Designing a nanobody against a DUF2480 family protein

The target is a DUF2480 family protein from Calditrichota: MRAILLCLRESVMSETRTMAPPIIVDITDFLEGGILREKAFREKLGQMDWEQFRDRKVIIKGCDKVPVPTWAYLMLAAHLAPYAKRLFWGEPCSAVPIYVRKD

The starting nanobody: DVQLVESGGGLVQPGGSLRLSCAASGFTFSLYAMGWFRQAPGKEREFIGAIRVSRDSTFYAVSVKGRFTISRDNSKNTLYLQMNSLRPEDTAVYYCAALRGTFGTGVPDAKYWGQGTLVTVSS

A model of the two together, with the target as the first chain:
Amino acid sequence: MRAILLCLRESVMSETRTMAPPIIVDITDFLEGGILREKAFREKLGQMDWEQFRDRKVIIKGCDKVPVPTWAYLMLAAHLAPYAKRLFWGEPCSAVPIYVRKD
Amino acid sequence: DVQLVESGGGLVQPGGSLRLSCAASGFTFSLYAMGWFRQAPGKEREFIGAIRVSRDSTFYAVSVKGRFTISRDNSKNTLYLQMNSLRPEDTAVYYCAALRGTFGTGVPDAKYWGQGTLVTVSS
């Protein structure tokens, strides 16, 4: 827990001058009964408050223990892209950059 | 208007138990990860635990792990904190918070805060 927090803070400070920590969007929070259900997932995405991510760094975190369809990550990224300043995929210490919003 | 209203605070003896509630309104409660923070007099606010959007995923600060349990009831828009084996150092104002992101681990950033409820643990 502490090591993950420290790594996340150092990574954020190293890449930008912002002090706000990145926001984690964990795909496992969209599972029902341990699986990703397309209709339920699409409904949750439609109801989510995407404004909470505006101008923030966001990391999409996957799950290595449950197969998640590739289209689910694509849908999630598409919803985040208009809001997040920078979007990453992976773990806090080894996140891969996906997208930077141009303003 | 977004509101988070904590209740259930009070005076309790060391070793006792208390259950805090946080009533939420003005936002879609079920789509937010929720957390509990506390602030003792003269100290910085401390994160104590969170529950993810999925009700079965919780995590806790080391100082309270094994003693505190967070739960939520999405049908009642209510977050709970069950505090057991209370110690004098648990004396603080306890805050409910709606957290940014679906959140799994780490210290979360909060979007909405409650006003707090005082818990005093003394003999």

Every structure and outcome here comes from computation, and no binding has been measured at the bench.

In the starting model, the binder's CDR1 loop meets the target between Lys44 and Asp49. CDR2 faces the target's acidic Asp26 and Asp29, while CDR3 runs along the target strand containing Ile24 and reaches Gln52 and Arg56. We compare each variant with the working design, the best one so far.

Binder Arg52 forms salt bridges with target Asp26 and Asp29 and a hydrogen bond with target Thr28. If we swap Arg52 to Val, would you expect a stronger or weaker binder?

Prediction: Weaker. The variant cannot be placed reliably on the target. A short, nonpolar valine probably leaves the two aspartates without their positive partner.

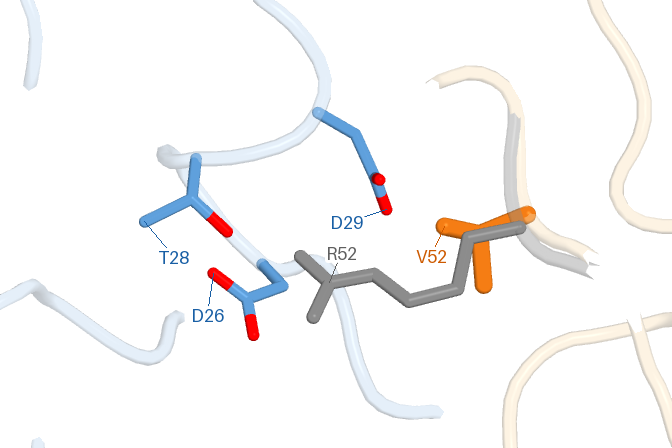
Arg52 to Val, overlaid on the earlier pose, with the old side chain gray, the new one orange, and target Asp26, Thr28 and Asp29 blue. Each close-up shows one of several predicted models, with close polar atoms joined by dashes; the discussion ignores those that don't recur across predictions.

Binder Thr102 hydrogen-bonds to target Asp29 and the backbone of Ile24 and Asp26, and rests against Asp29 and Phe30. Does Thr102 to Ser enhance predicted affinity?

Prediction: Yes, and we carry it forward. Serine keeps those hydrogen bonds and leans on target Asp26 instead, while binder Phe59 leaves target Met1. The space may be too tight for threonine's extra methyl group.

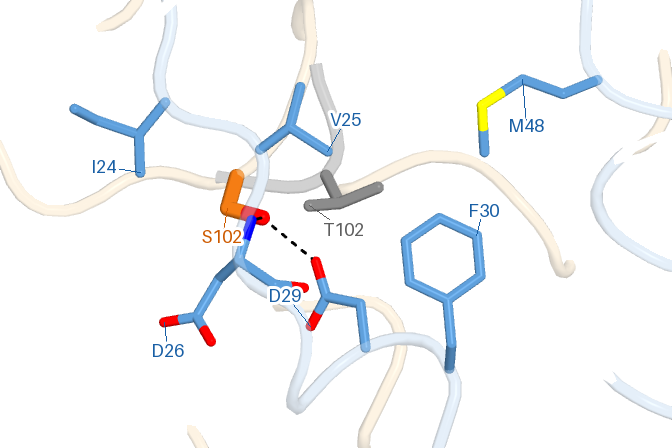
Thr102 to Ser, beside target Ile24, Asp26, Asp29 and Phe30.

Binder Gly101 hydrogen-bonds through its backbone to target Gln52. Suppose I claim that Gly101 to Thr leaves predicted binding about equal. True or false?

Prediction: False; it binds far worse. No dependable pose emerges. Perhaps there is no room for a side chain, or the loop needs a bend that only glycine makes easily.

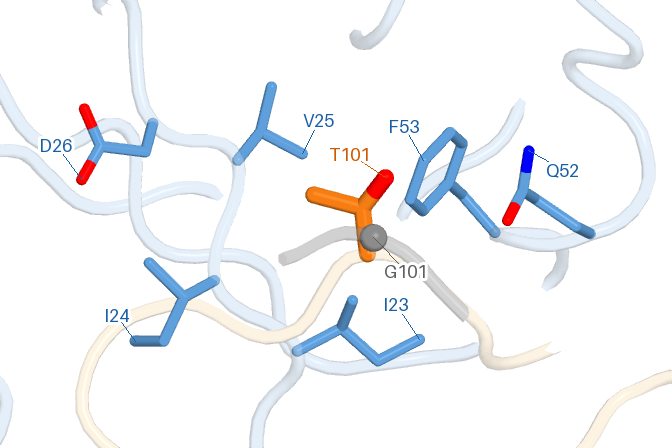
Gly101 to Thr, overlaid on the earlier pose near target Ile23, Ile24, Gln52 and Phe53.

Binder Pro108 has no lasting contact with the target. Should we prioritize Pro108 to Glu when choosing binders to make?

Prediction: Yes; binding rises greatly, and the swap joins the working design. Glu108 touches target Pro21, and its backbone hydrogen-bonds to target Arg56. Binder Phe59 and Phe103 gain contact with target Met1, and binder Arg100 with target Gln52, though binder Tyr32 and Gly101 lose hydrogen bonds. Removing proline may let the loop settle, and a negative charge may suit the nearby arginine.

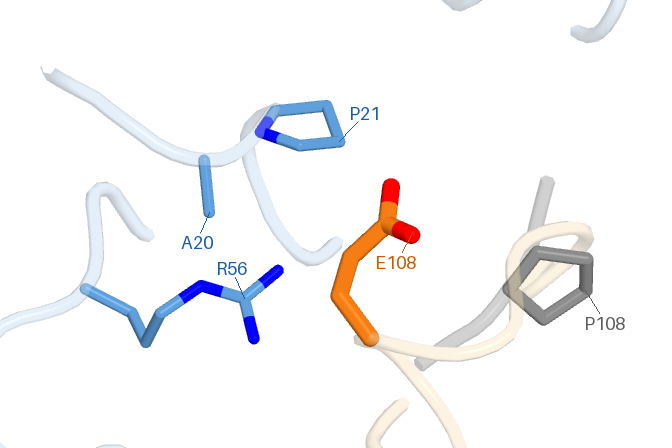
Pro108 to Glu near target Ala20, Pro21 and Arg56, with the old binder overlaid on the new pose.

Binder Val53 lies against target Asp29, and binder Phe59 against target Met1 and Leu5. With Val53 to Trp and Phe59 to Tyr together, do you expect stronger or weaker binding?

Prediction: Stronger, and both swaps stay. Trp53 spreads across target Asp29, Phe30 and Met48 and hydrogen-bonds to the Asp29 backbone, while Tyr59 keeps the same partners. Binder Tyr32 and Ser54 gain hydrogen bonds to target Asp49 and Asp29 respectively, and binder Lys111 loses its salt bridge to Asp49. The broad indole plausibly buries more nonpolar surface, but this pair cannot tell us which swap earns the credit.

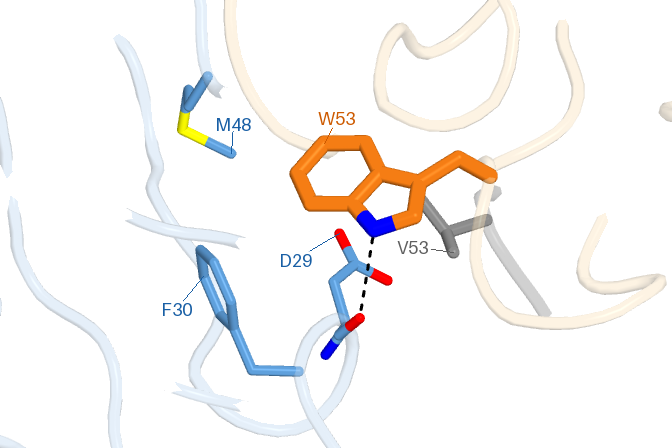
Val53 to Trp, beside target Asp29, Phe30 and Met48.

Binder Ser102 hydrogen-bonds to target Ile24, Asp26 and Asp29. Does Ser102 to Asn, another polar residue, improve computed affinity?

Prediction: No, it is sharply diminished. The model finds no trustworthy placement. As with threonine, size seems to be the difficulty, since an amide needs more room than a hydroxyl.

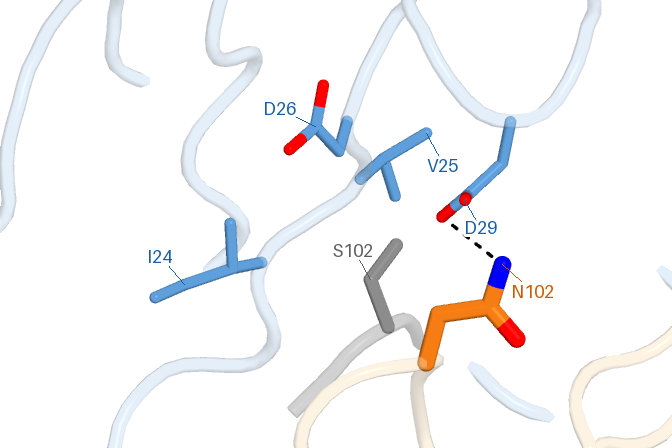
Ser102 to Asn, beside target Ile24, Val25, Asp26 and Asp29.

Binder Tyr59 touches target Met1 and Leu5, and in the current working design Gly101 again bonds to target Gln52. True or false: Tyr59 to Asn with Gly101 to Arg leaves modelled binding about equal?

Prediction: False; it is much worse. The pose is too uncertain to read. Replacing glycine may crowd the loop, though losing the aromatic ring could also contribute.

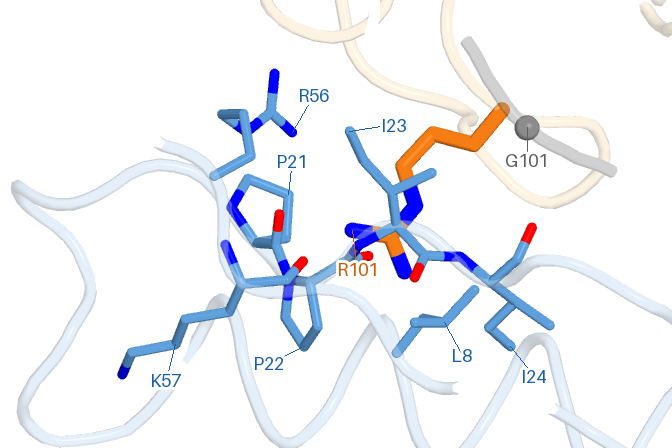
Gly101 to Arg, overlaid on the earlier pose near target Pro21, Ile23, Ile24 and Arg56.

Binder Arg100 lies against target Ile23 and Gln52 and hydrogen-bonds to the Gln52 backbone, but sits near the like charge of target Arg56. Does Arg100 to Phe deserve priority?

Prediction: No; binding falls steeply. Phenylalanine keeps the packing but cannot supply the hydrogen bond. Binder Glu108 and Asp109 lose their bonds to target Arg56, and new salt bridges, from Asp109 to target Arg9 and from Lys111 to target Asp49, do not compensate. Arg100 may help hold CDR3 in position.

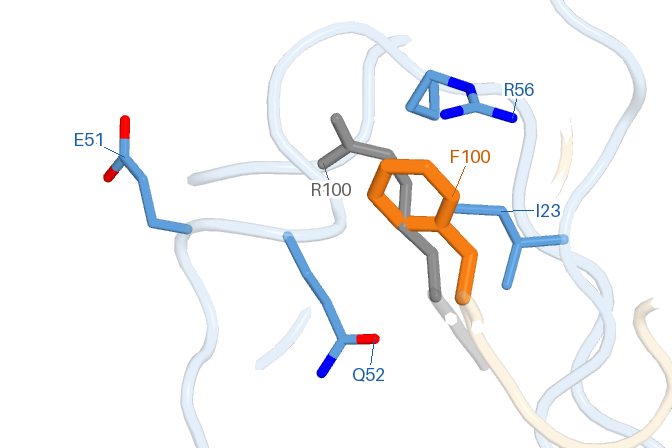
Arg100 to Phe, beside target Ile23, Glu51, Gln52 and Arg56.

Binder Trp53 covers target Asp29, Phe30 and Met48. Would you expect Trp53 to Lys to strengthen or weaken binding?

Prediction: It weakens binding greatly. Lysine forms a salt bridge with target Asp29 but gives up the backbone hydrogen bond and the contacts with Phe30 and Met48. Covering that nonpolar patch appears to be worth more than another charge pair.

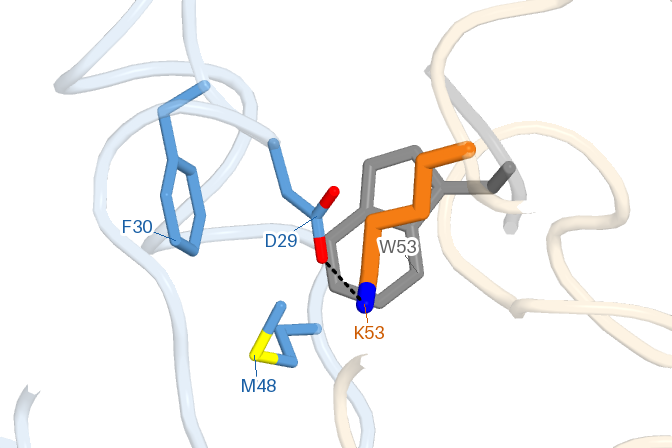
Trp53 to Lys, beside target Asp29, Phe30 and Met48.

Binder Leu31 rests on target Lys44 and Gln47, and binder Ser102 bonds to target Ile24, Asp26 and Asp29. Does Leu31 to Tyr with Ser102 to Ile enhance predicted affinity?

Prediction: No, it is greatly diminished. No reliable complex appears. Isoleucine is bulky and lacks a hydroxyl, which makes it a reasonable suspect, but we cannot separate its effect from the tyrosine's.

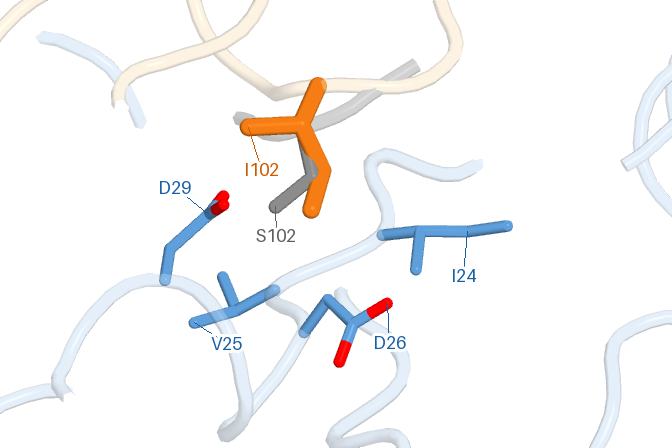
Ser102 to Ile, overlaid on the earlier pose near target Ile24, Asp26 and Asp29.

Binder Tyr59 contacts target Met1 and Leu5, and binder Lys111 contacts target Gln52. I claim that Tyr59 to Phe with Lys111 to Arg leaves computed binding about equal. True or false?

Prediction: True, so the working design stands. Arg111 forms a salt bridge with target Asp49 and touches Glu51 and Gln52, while Phe59 keeps target Met1 but loses Leu5. These conservative swaps may each matter little, or they may cancel.

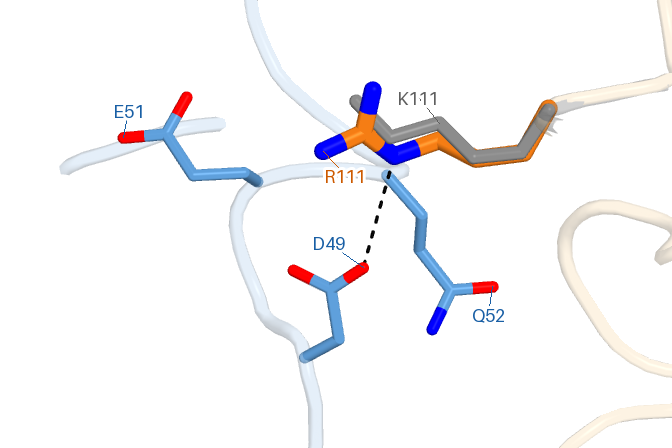
Lys111 to Arg, beside target Asp49, Glu51 and Gln52.

Binder Phe103 nestles among target Met1, Ile4, Ile24 and Asp26, while binder Lys111 touches target Gln52. Should we prioritize Phe103 to Thr with Lys111 to Ile?

Prediction: No; binding falls. Thr103 only grazes target Ile24, whereas Ile111 still reaches Gln52. Binder Tyr32 loses target Asp49 and Gln52, although binder Ser54 gains hydrogen bonds to the target backbone. Lost aromatic packing is a likely cause, but neither swap is tested alone.

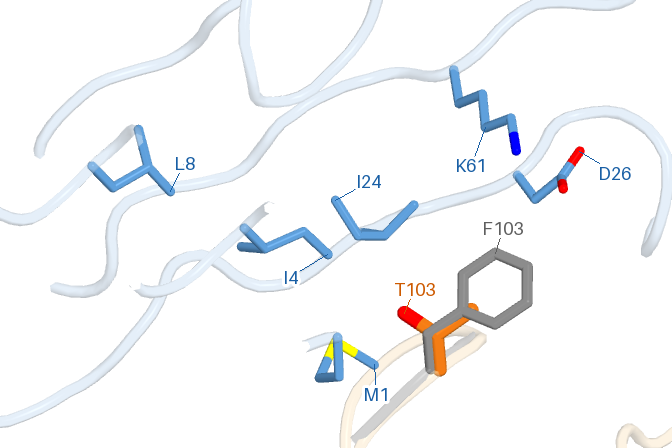
Phe103 to Thr, beside target Met1, Ile4, Ile24 and Asp26.

Binder Arg52 pairs with target Asp26 and Asp29, and binder Arg100 contacts target Ile23 and Gln52. Combine Arg52 to Val with Arg100 to Phe: is the expected binding stronger or weaker?

Prediction: Far weaker. There is no credible pose to inspect. Each swap hurts on its own, and together they presumably strip polar anchors from both CDR2 and CDR3.

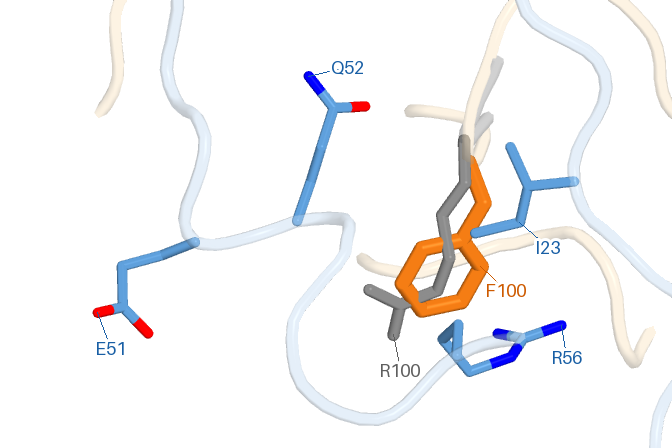
Arg100 to Phe, shown with target Ile23, Glu51, Gln52 and Arg56.

The binder's own Thr28 just brushes target Gln47. Does Thr28 to Ser raise modelled affinity?

Prediction: No, it is comparable, and we keep threonine. Serine hydrogen-bonds to the backbone of target Gln47, but at the edge of the interface such a bond may merely replace one with water.

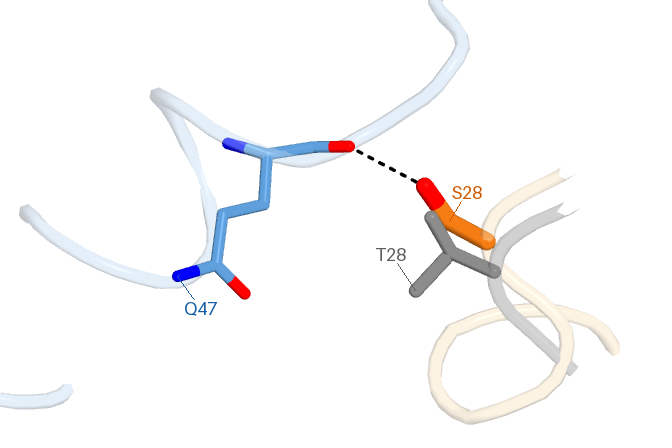
Binder Thr28 to Ser, beside target Gln47.

Binder Tyr32 hydrogen-bonds to target Asp49 and lies against Asp49 and Gln52. True or false: Tyr32 to Gln is predicted to bind about as well as the working design?

Prediction: False; it binds far worse. Glutamine finds no stable partner, and binder Ser102, Phe103 and Glu108 also shed contacts, though Lys111 regains its salt bridge to target Asp49. The tyrosine ring may both reach the target and brace CDR3.

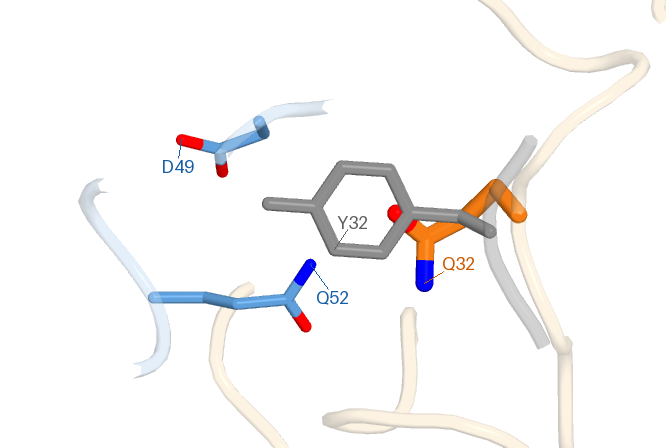
Tyr32 to Gln, beside target Asp49 and Gln52.

Return to binder Gly101 and its backbone bond to target Gln52. With Trp53, Tyr59 and Glu108 now in the binder, should Gly101 to Thr get priority?

Prediction: No; binding drops sharply. Again the placement is unreliable, which suggests that gains elsewhere do not relieve the local need for glycine.

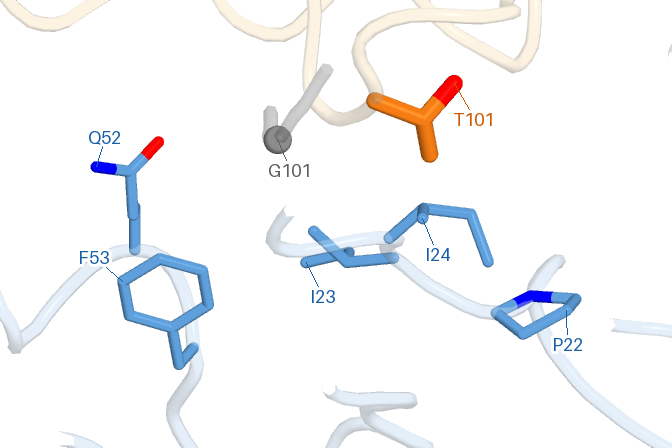
Gly101 to Thr, beside target Ile23, Ile24, Gln52 and Phe53.

Binder Gly101 bonds to target Gln52, and its neighbor Ser102 to target Ile24, Asp26 and Asp29. Would you expect Gly101 to Ile with Ser102 to Asn to bind more strongly or more weakly?

Prediction: Much more weakly. The model settles on no convincing arrangement. Both swaps add bulk where the loop probably needs to hug the target, and their shares of the loss are unknown.

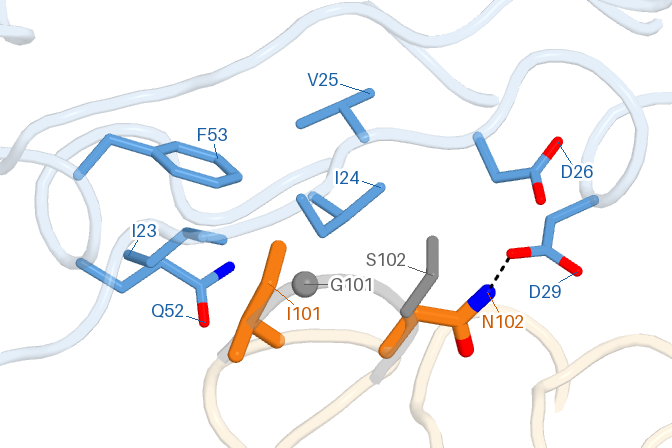
Gly101 to Ile and Ser102 to Asn, beside target Ile24, Asp26, Asp29 and Gln52.

The best design overall carries Val53 to Trp, Phe59 to Tyr, Thr102 to Ser and Pro108 to Glu. It is predicted to bind far better than the start, and its interface is modelled with confidence.

Its sequence: DVQLVESGGGLVQPGGSLRLSCAASGFTFSLYAMGWFRQAPGKEREFIGAIRWSRDSTYYAVSVKGRFTISRDNSKNTLYLQMNSLRPEDTAVYYCAALRGSFGTGVEDAKYWGQGTLVTVSS

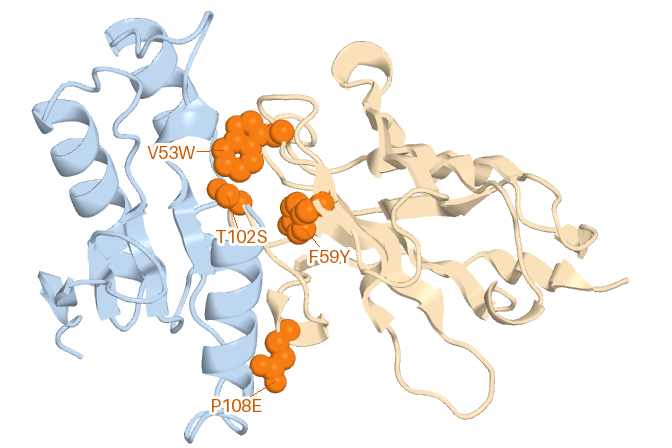
The whole final complex, with the target pale blue, the binder pale orange, and side chains that differ from the start as orange spheres.

So what does this target want from a binder? The predictions favor a slim CDR3 segment, Gly101 and Ser102, hydrogen-bonded to target Gln52, Asp29 and the strand at Ile24 and Asp26. They favor flanking it with Arg100, bonded to the target backbone, and probably an aromatic Phe103 against target Met1, Ile4 and Ile24. Near target Arg56, they prefer glutamate to proline at binder position 108, next to the salt bridge from Asp109.

In the other loops, they favor a positive Arg52 for target Asp26 and Asp29, a broad Trp53 over target Phe30 and Met48, and Tyr32 against target Asp49. Conservative swaps appear tolerated at binder position 28, and at 59 and 111 when made together. The predictions argue against any added bulk at 101 or 102, against nonpolar replacements for Arg52 or Arg100, and against trading the rings at 32 or 53 for flexible polar side chains, even when a new salt bridge comes with the trade.